The target was the CheW-like domain of the chemotaxis protein CheA from Cereibacter sphaeroides: VLDGMVVDVGGQTMVVPVSAIVETLRPRPADIHVLGSGDQVVAIRGSLVPIVDCGSIFGFRAPVRSYEESVLLLVETARQKLCALVVDTIHDQRQVVIKGLENGYGRIPGVAAATILGDGRIALIIAPEEAVDIGTS

The starting binder was an antibody Fv: VH: EVQLVQSGAEVKKPGSSVKVSCKASGYNFRYSGMSWVRQAPGQGLEWMGEIDIESGVTYYAQKFQGRVTITADESTSTAYMELSSLRSEDTAVYYCARLRYGTTAILYWGQGTLVTVSS VL: NFMLTQPHSVSESPGKTVTISCTRSSGDVIIHSIQWYQQRPGSAPTTVIYRNIIRLSGVPDRFSGSIDSSSNSASLTISGLKTEDEADYYCQSGDGVRDVSVFGGGTKLTVL

The site was built largely from strands, including V22 to L25, Q80 to L82 and I90 to Q93, together with loops bearing R28 and R45 and a helical patch at V18. Antibody residues are labelled HC (heavy chain) or LC (light chain) and numbered sequentially along each chain; unlabelled residues are the target's. At the outset, CDR-H3 lay against V22, E23 and L82, CDR-H2 against R45 and G46, and the LC loops against I21, L25, R28 and I90. All structures and binding effects described here were predicted by computation, and none was measured.

The first step was LC I30F in CDR-L1, where the isoleucine rested against I90. The variant was expected to be a far weaker binder, so the starting design remained the parent sequence. The complex could not be modelled reliably, leaving no new contacts to inspect. A rigid aromatic ring may simply have been too bulky for the space beside I90.

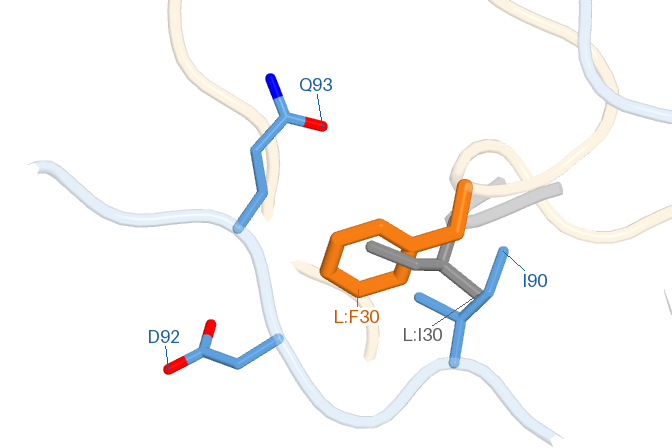
LC I30F is shown with I90, D92 and Q93, with the old side chain gray, the new one orange and target residues blue. Each close-up shows one of several predicted models, with close polar atoms joined by dashes; the text counts only contacts that most of the models share.

The next step combined LC R51V and LC R98W. In CDR-L2, LC R51 touched I21 and hydrogen-bonded to the backbone of V18 and I21, while LC R98 in CDR-L3 lay against the like-charged R28. The pair was expected to give a weaker binder and was dropped. No dependable binding geometry emerged. Losing the backbone hydrogen bonds plausibly outweighed any relief of charge repulsion, though the large tryptophan could also have been responsible.

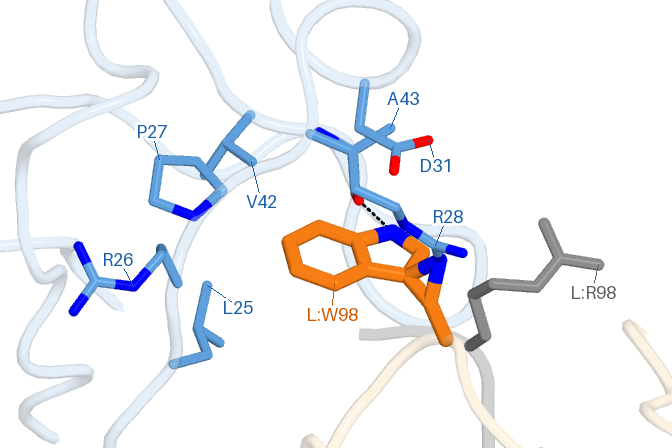
LC R98W is shown with the target's L25 to R28, D31, V42 and A43.

HC T103E then came with LC D95N. The CDR-H3 threonine sat against V22 and E23, whereas the CDR-L3 aspartate had no persistent target contact. A much weaker binder was expected, and the parent sequence stood. The antibody's placement was uncertain, but a glutamate next to E23 would probably have been repelled. An indirect effect of LC D95N on its loop could not be excluded.

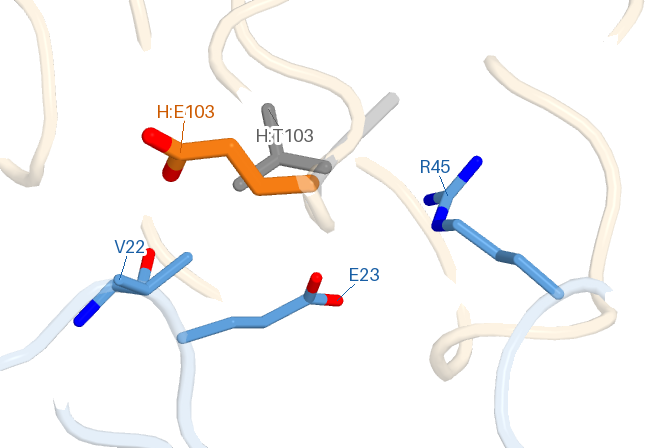
HC T103E is shown beside V22, E23 and R45.

HC S55N in CDR-H2 was paired with LC I30L. The serine only grazed R45, and the isoleucine lay on I90. This variant was expected to be a stronger binder and became the parent sequence. HC N55 hydrogen-bonded to S47 and the R45 backbone while resting on G46, and LC L30 reached D92 as well as I90. Elsewhere, HC E50 gained a salt bridge to R45 and CDR-L2 picked up D3 and Q93, although hydrogen bonds from LC R51 to I21 and LC G96 to R45 were lost. The amide seemed well matched to the exposed loop backbone, and leucine apparently fitted where phenylalanine had not, but either mutation could have supplied the gain.

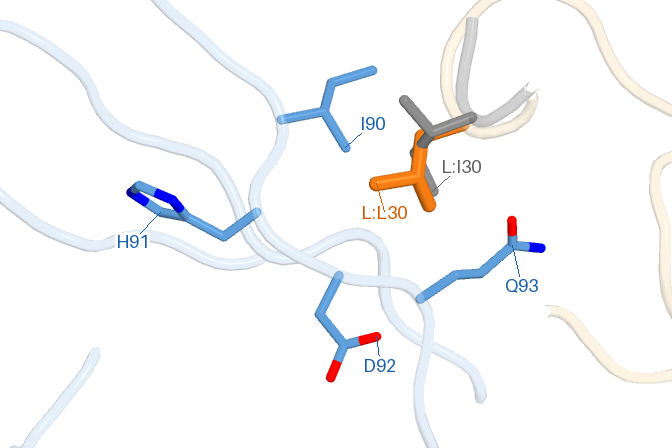
LC I30L is shown against the target's I90, H91, D92 and Q93.

The following step introduced HC Y31Q and HC N55Q. The CDR-H1 tyrosine leaned on Q80, and the asparagine held the stretch from R45 to S47. The result was expected to be a weaker binder and was set aside. HC Q31 still touched Q80, while HC Q55 kept G46 but lost both hydrogen bonds. HC R100 also let go of I21 and V22. Glutamine's extra methylene probably put the amide out of register, though HC Y31Q may have contributed.

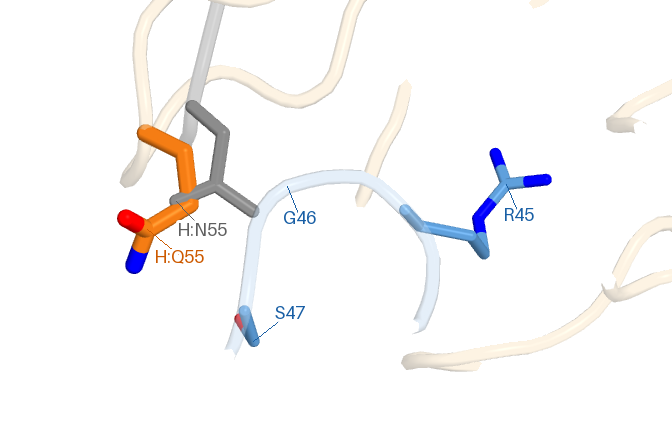
HC N55Q is shown with R45, G46 and S47.

HC Y101S and HC G102D changed neighbours in CDR-H3. The tyrosine lay across E76, Q80 and L82 and hydrogen-bonded to the Q80 backbone; the glycine skimmed V22, E23 and R45. Together they were expected to make a weaker binder, and neither was kept. HC S101 made only glancing contact with V22 and E76, while HC D102 met R45 and L82 and bonded to R45 through its own backbone. Those additions probably could not replace the broad surface of the ring.

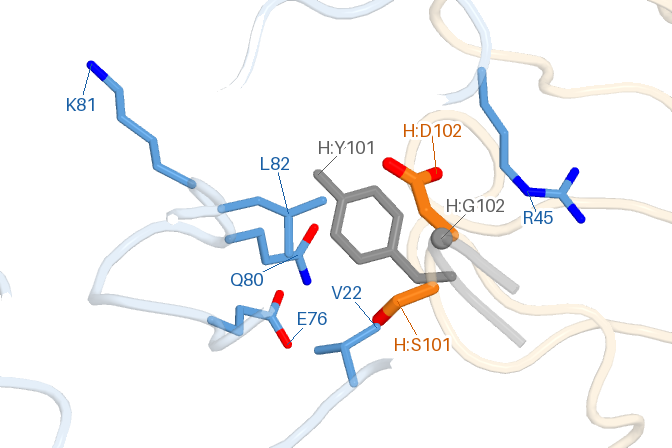
HC Y101S and HC G102D are shown among V22, R45, E76 and Q80 to L82.

Next came HC Y31N with HC R100V. The tyrosine contacted Q80, and the CDR-H3 arginine lay on V22 and hydrogen-bonded to the backbone of I21 and V22. This variant, expected to be a far weaker binder, was discarded. It had no trustworthy bound model. Valine has neither arginine's reach nor its side-chain donors, which made HC R100V the likelier cause, although it was not tested alone.

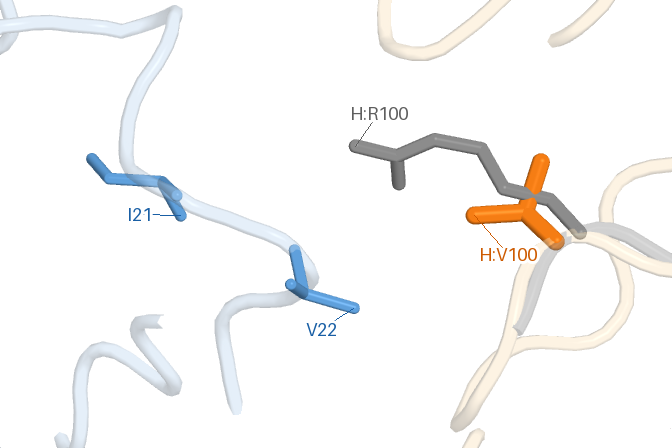
HC R100V is shown next to I21 and V22.

LC I53V trimmed a CDR-L2 side chain that touched D3. It was expected to yield a slightly stronger binder and was carried forward. Valine kept the same contact, so the contacts did not explain the small gain.

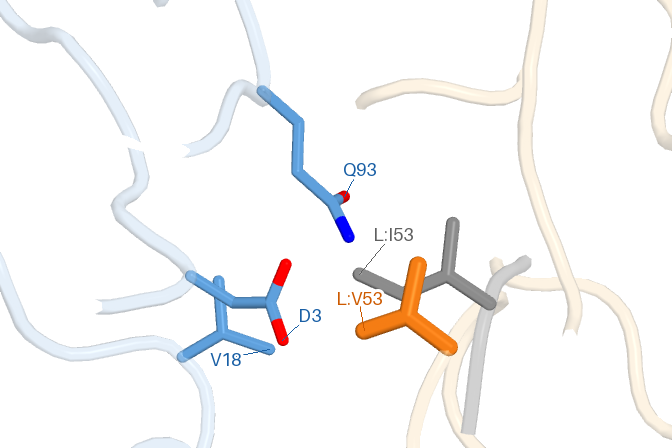
LC I53V is shown with D3, V18 and Q93.

The adjacent mutation, LC I54L, replaced an isoleucine resting on V18. A stronger binder was expected, and this became the parent sequence. Leucine also rested on V18, and the only other difference was that HC R100 no longer packed against V22. Moving the side-chain branch may have improved the fit to the helical patch, but the contacts gave no clear reason.

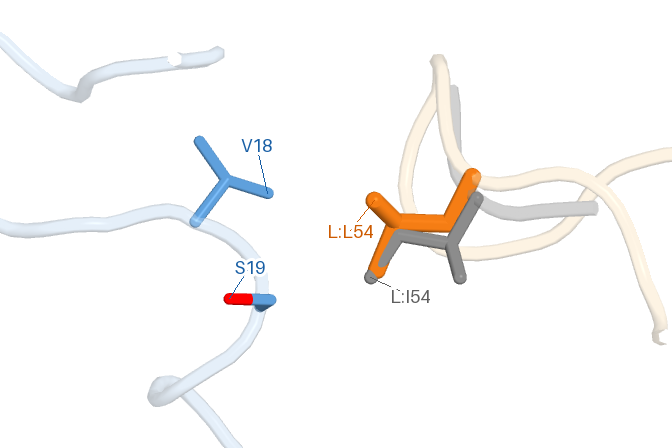
LC I54L is shown beside V18 and S19.

LC V53N and LC V97Y then replaced two valines, the first touching D3 and the second, in CDR-L3, touching L25 and R28. The variant was expected to be a much weaker binder and was not retained. LC N53 exchanged its D3 contact for a hydrogen bond to Q93. LC Y97 spread over L25 to R28, D31 and I44, bonding to the backbone of R26 and R28. Meanwhile, R45 lost its salt bridge with HC E50 and its hydrogen bond with HC N55. The added local contacts may have come at the expense of the hold on R45.

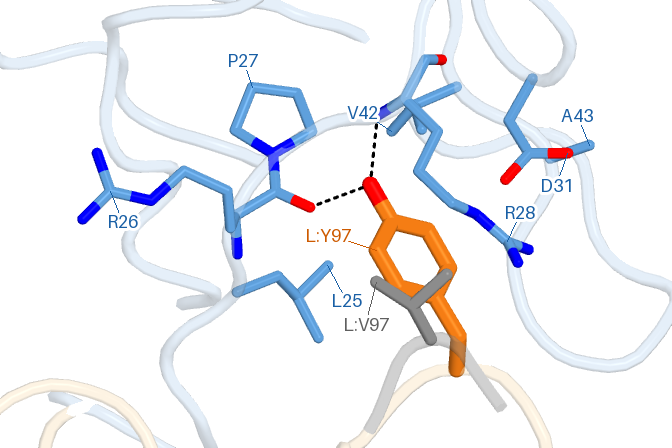
LC V97Y is shown with L25 to R28, D31, V42 and A43.

Another step joined HC T103S to LC G96I. The threonine now contacted V22, and the CDR-L3 glycine merely brushed E23 and R45. This combination was expected to be a stronger binder, and both mutations entered the parent sequence. LC I96 nestled among E23, L25, I44 and R45, while HC S103 touched and hydrogen-bonded to E23. The HC T104 backbone also bonded to E23 and HC Y101 engaged K81, though LC R51 lost a salt bridge to E23. Isoleucine probably filled a partly hydrophobic gap, and serine offered E23 a donor where glutamate had offered a like charge. Their separate shares remained unknown.

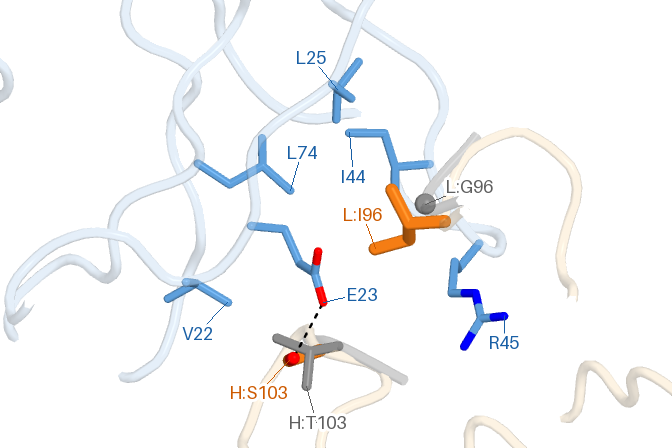
LC G96I and HC T103S are shown among V22, E23, L25, I44, R45 and L74.

LC V97Y was then made alone, with the valine still lying on L25 and R28. It was expected to leave binding about the same, so valine stayed. The tyrosine added P27 without its earlier backbone hydrogen bonds, and HC N55 lost contacts with R45 and G46. Gains and losses may have cancelled. Tyrosine was tolerated here, although the changed parent sequence limited comparison with the earlier pair.

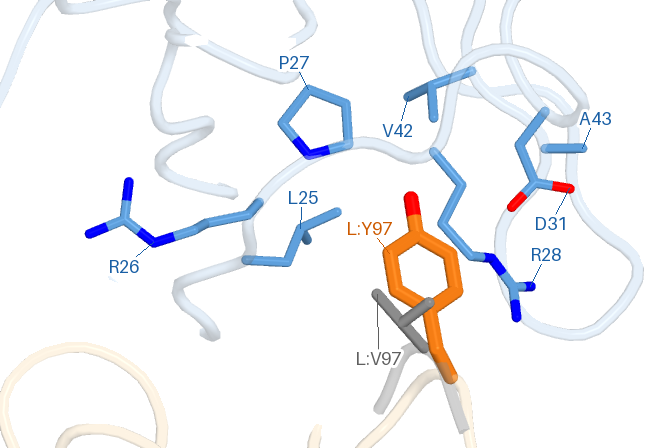
LC V97Y is shown near the target's L25 to R28 segment, D31, V42 and A43.

HC Y31R replaced a tyrosine that by now scarcely reached Q80. The variant was expected to be neither a stronger nor a weaker binder and was not adopted. Arginine formed a salt bridge with E76 and a hydrogen bond to the Q80 backbone, and HC E54 paired with K81. However, HC Y101 gave up contacts with Q80 and K81, suggesting that one way of holding this patch had been traded for another.

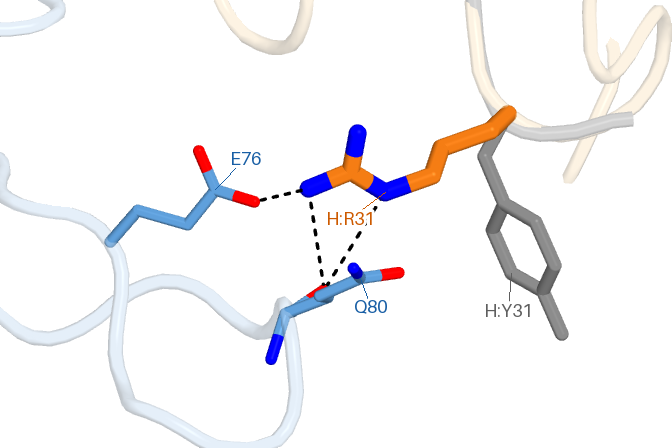
HC Y31R is shown with E76 and Q80.

HC Y31R was next combined with LC R98E. The tyrosine was marginally in contact with Q80, and LC R98 no longer had a regular target partner. A comparable binder was expected, leaving the parent sequence unchanged. HC R31 behaved much as before, and LC E98 formed a salt bridge with R28. Set against HC Y31R alone, the charge reversal added no evident benefit, perhaps because an exposed ion pair barely repays the cost of shedding water.

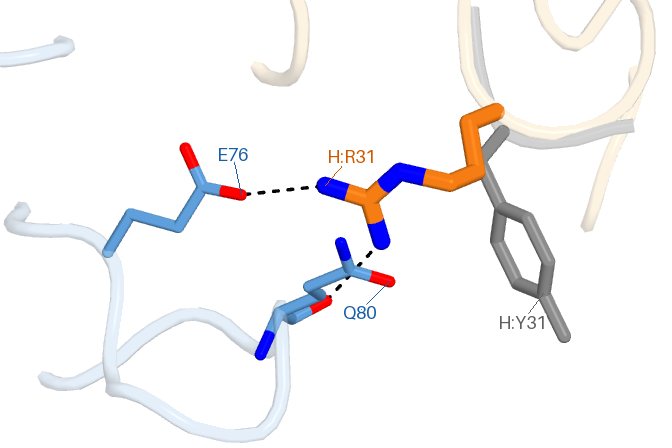
HC Y31R from the paired variant is shown beside E76 and Q80.

HC N28T in CDR-H1 accompanied LC I96Y. The asparagine lightly touched Q80, and the isoleucine sat among E23, L25, I44 and R45. The variant was expected to bind about as well as the parent sequence, which was retained. HC T28 made no lasting contact, while LC Y96 kept the isoleucine's partners and added L74. The hollow apparently had room for a ring, but contacts lost at G46, K81 and Q93 may have offset the extra reach.

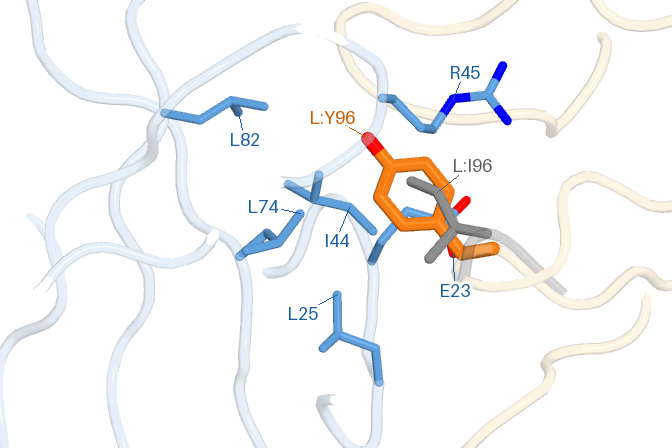
LC I96Y is shown with E23, L25, I44, R45, L74 and L82.

LC V53N on its own replaced the valine that lay against D3. This was expected to be a weaker binder, and valine was kept. Asparagine hydrogen-bonded to D3 and Q93, while LC L30 lost Q93 and HC Y101 lost K81. With isoleucine and valine both preferable, nonpolar packing seemed worth more here than hydrogen bonds competing with water. The result also suggested that LC V53N had contributed to the large predicted loss when paired with LC V97Y.

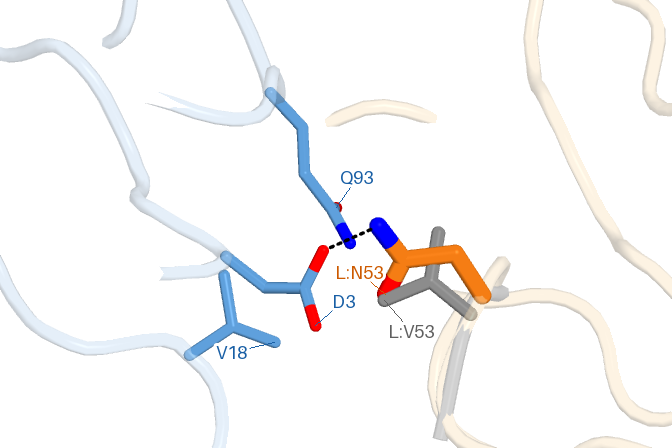
LC V53N is shown near D3, V18 and Q93.

HC G102F and HC T104Y put two aromatic rings into CDR-H3. The glycine made faint contact with V22, E23 and L82, and the threonine's backbone hydrogen-bonded to E23. A weaker binder was expected, so neither mutation was carried forward. HC F102 reached I44, R45, S47, L74 and L82, and HC Y104 lay against E23 while keeping the backbone bond. However, HC Y101 lost its hold on Q80 and HC N55 came off G46. The added bulk probably displaced these neighbours, though neither ring could be singled out.

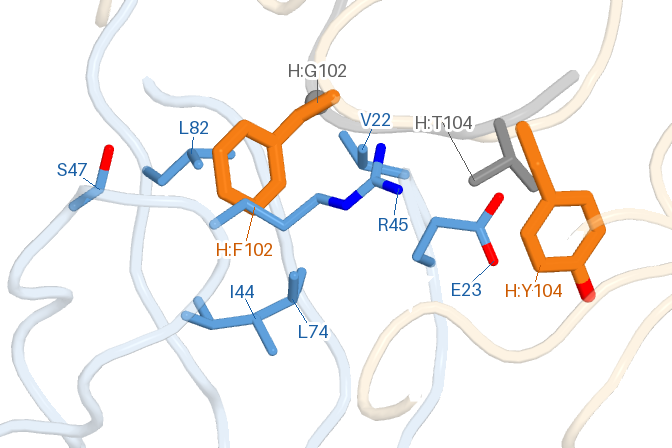
HC G102F and HC T104Y are shown among V22, E23, I44, R45, S47, L74 and L82.

The best design overall carried HC S55N, HC T103S, LC I30L, LC I53V, LC I54L and LC G96I. Its interface was modelled with confidence, and it was expected to be a far stronger binder than the starting design.

Its sequence was: VH: EVQLVQSGAEVKKPGSSVKVSCKASGYNFRYSGMSWVRQAPGQGLEWMGEIDIENGVTYYAQKFQGRVTITADESTSTAYMELSSLRSEDTAVYYCARLRYGSTAILYWGQGTLVTVSS VL: NFMLTQPHSVSESPGKTVTISCTRSSGDVLIHSIQWYQQRPGSAPTTVIYRNVLRLSGVPDRFSGSIDSSSNSASLTISGLKTEDEADYYCQSGDIVRDVSVFGGGTKLTVL

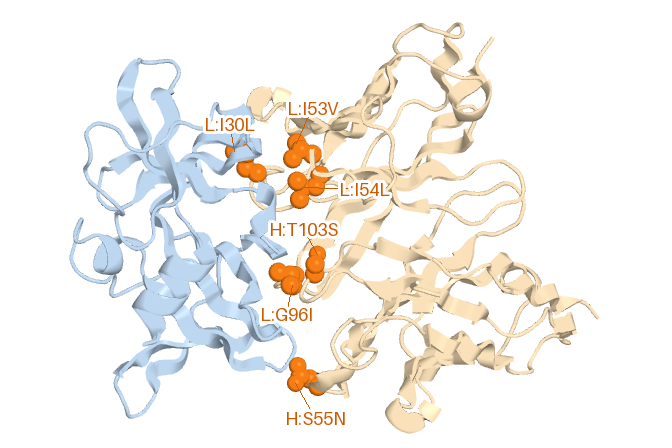
The whole final complex is shown with the target pale blue, the binder pale orange and side chains that differ from the start as orange spheres.

Against this target, the predictions favored a CDR-H3 with arginine at HC 100 to bond to the I21 and V22 backbone, tyrosine at HC 101 to cover E76 and Q80 to L82, glycine at HC 102, and a small hydroxyl side chain at HC 103 for E23. R45 was held between acidic residues at HC 50 and LC 99, with asparagine at HC 55 bonding to its backbone and to S47. On the LC, they favored aliphatic side chains: leucine at LC 30 by I90, valine at LC 53 by D3, leucine at LC 54 by V18, and isoleucine at LC 96 by L25 and I44, where tyrosine was also tolerated. Several of these preferences rested on paired mutations.

The predictions argued directly against phenylalanine at LC 30 and asparagine at LC 53. With less certainty about the individual cause, they also disfavored an acid at HC 103, a longer amide at HC 55, rings at HC 102 and HC 104 together, and the removal of HC R100, HC Y101 or LC R51. Extra salt bridges to E76 and R28 brought no predicted advantage, and the favored mutations were mostly modest changes of shape that preserved the hold on R45 and the target's backbone.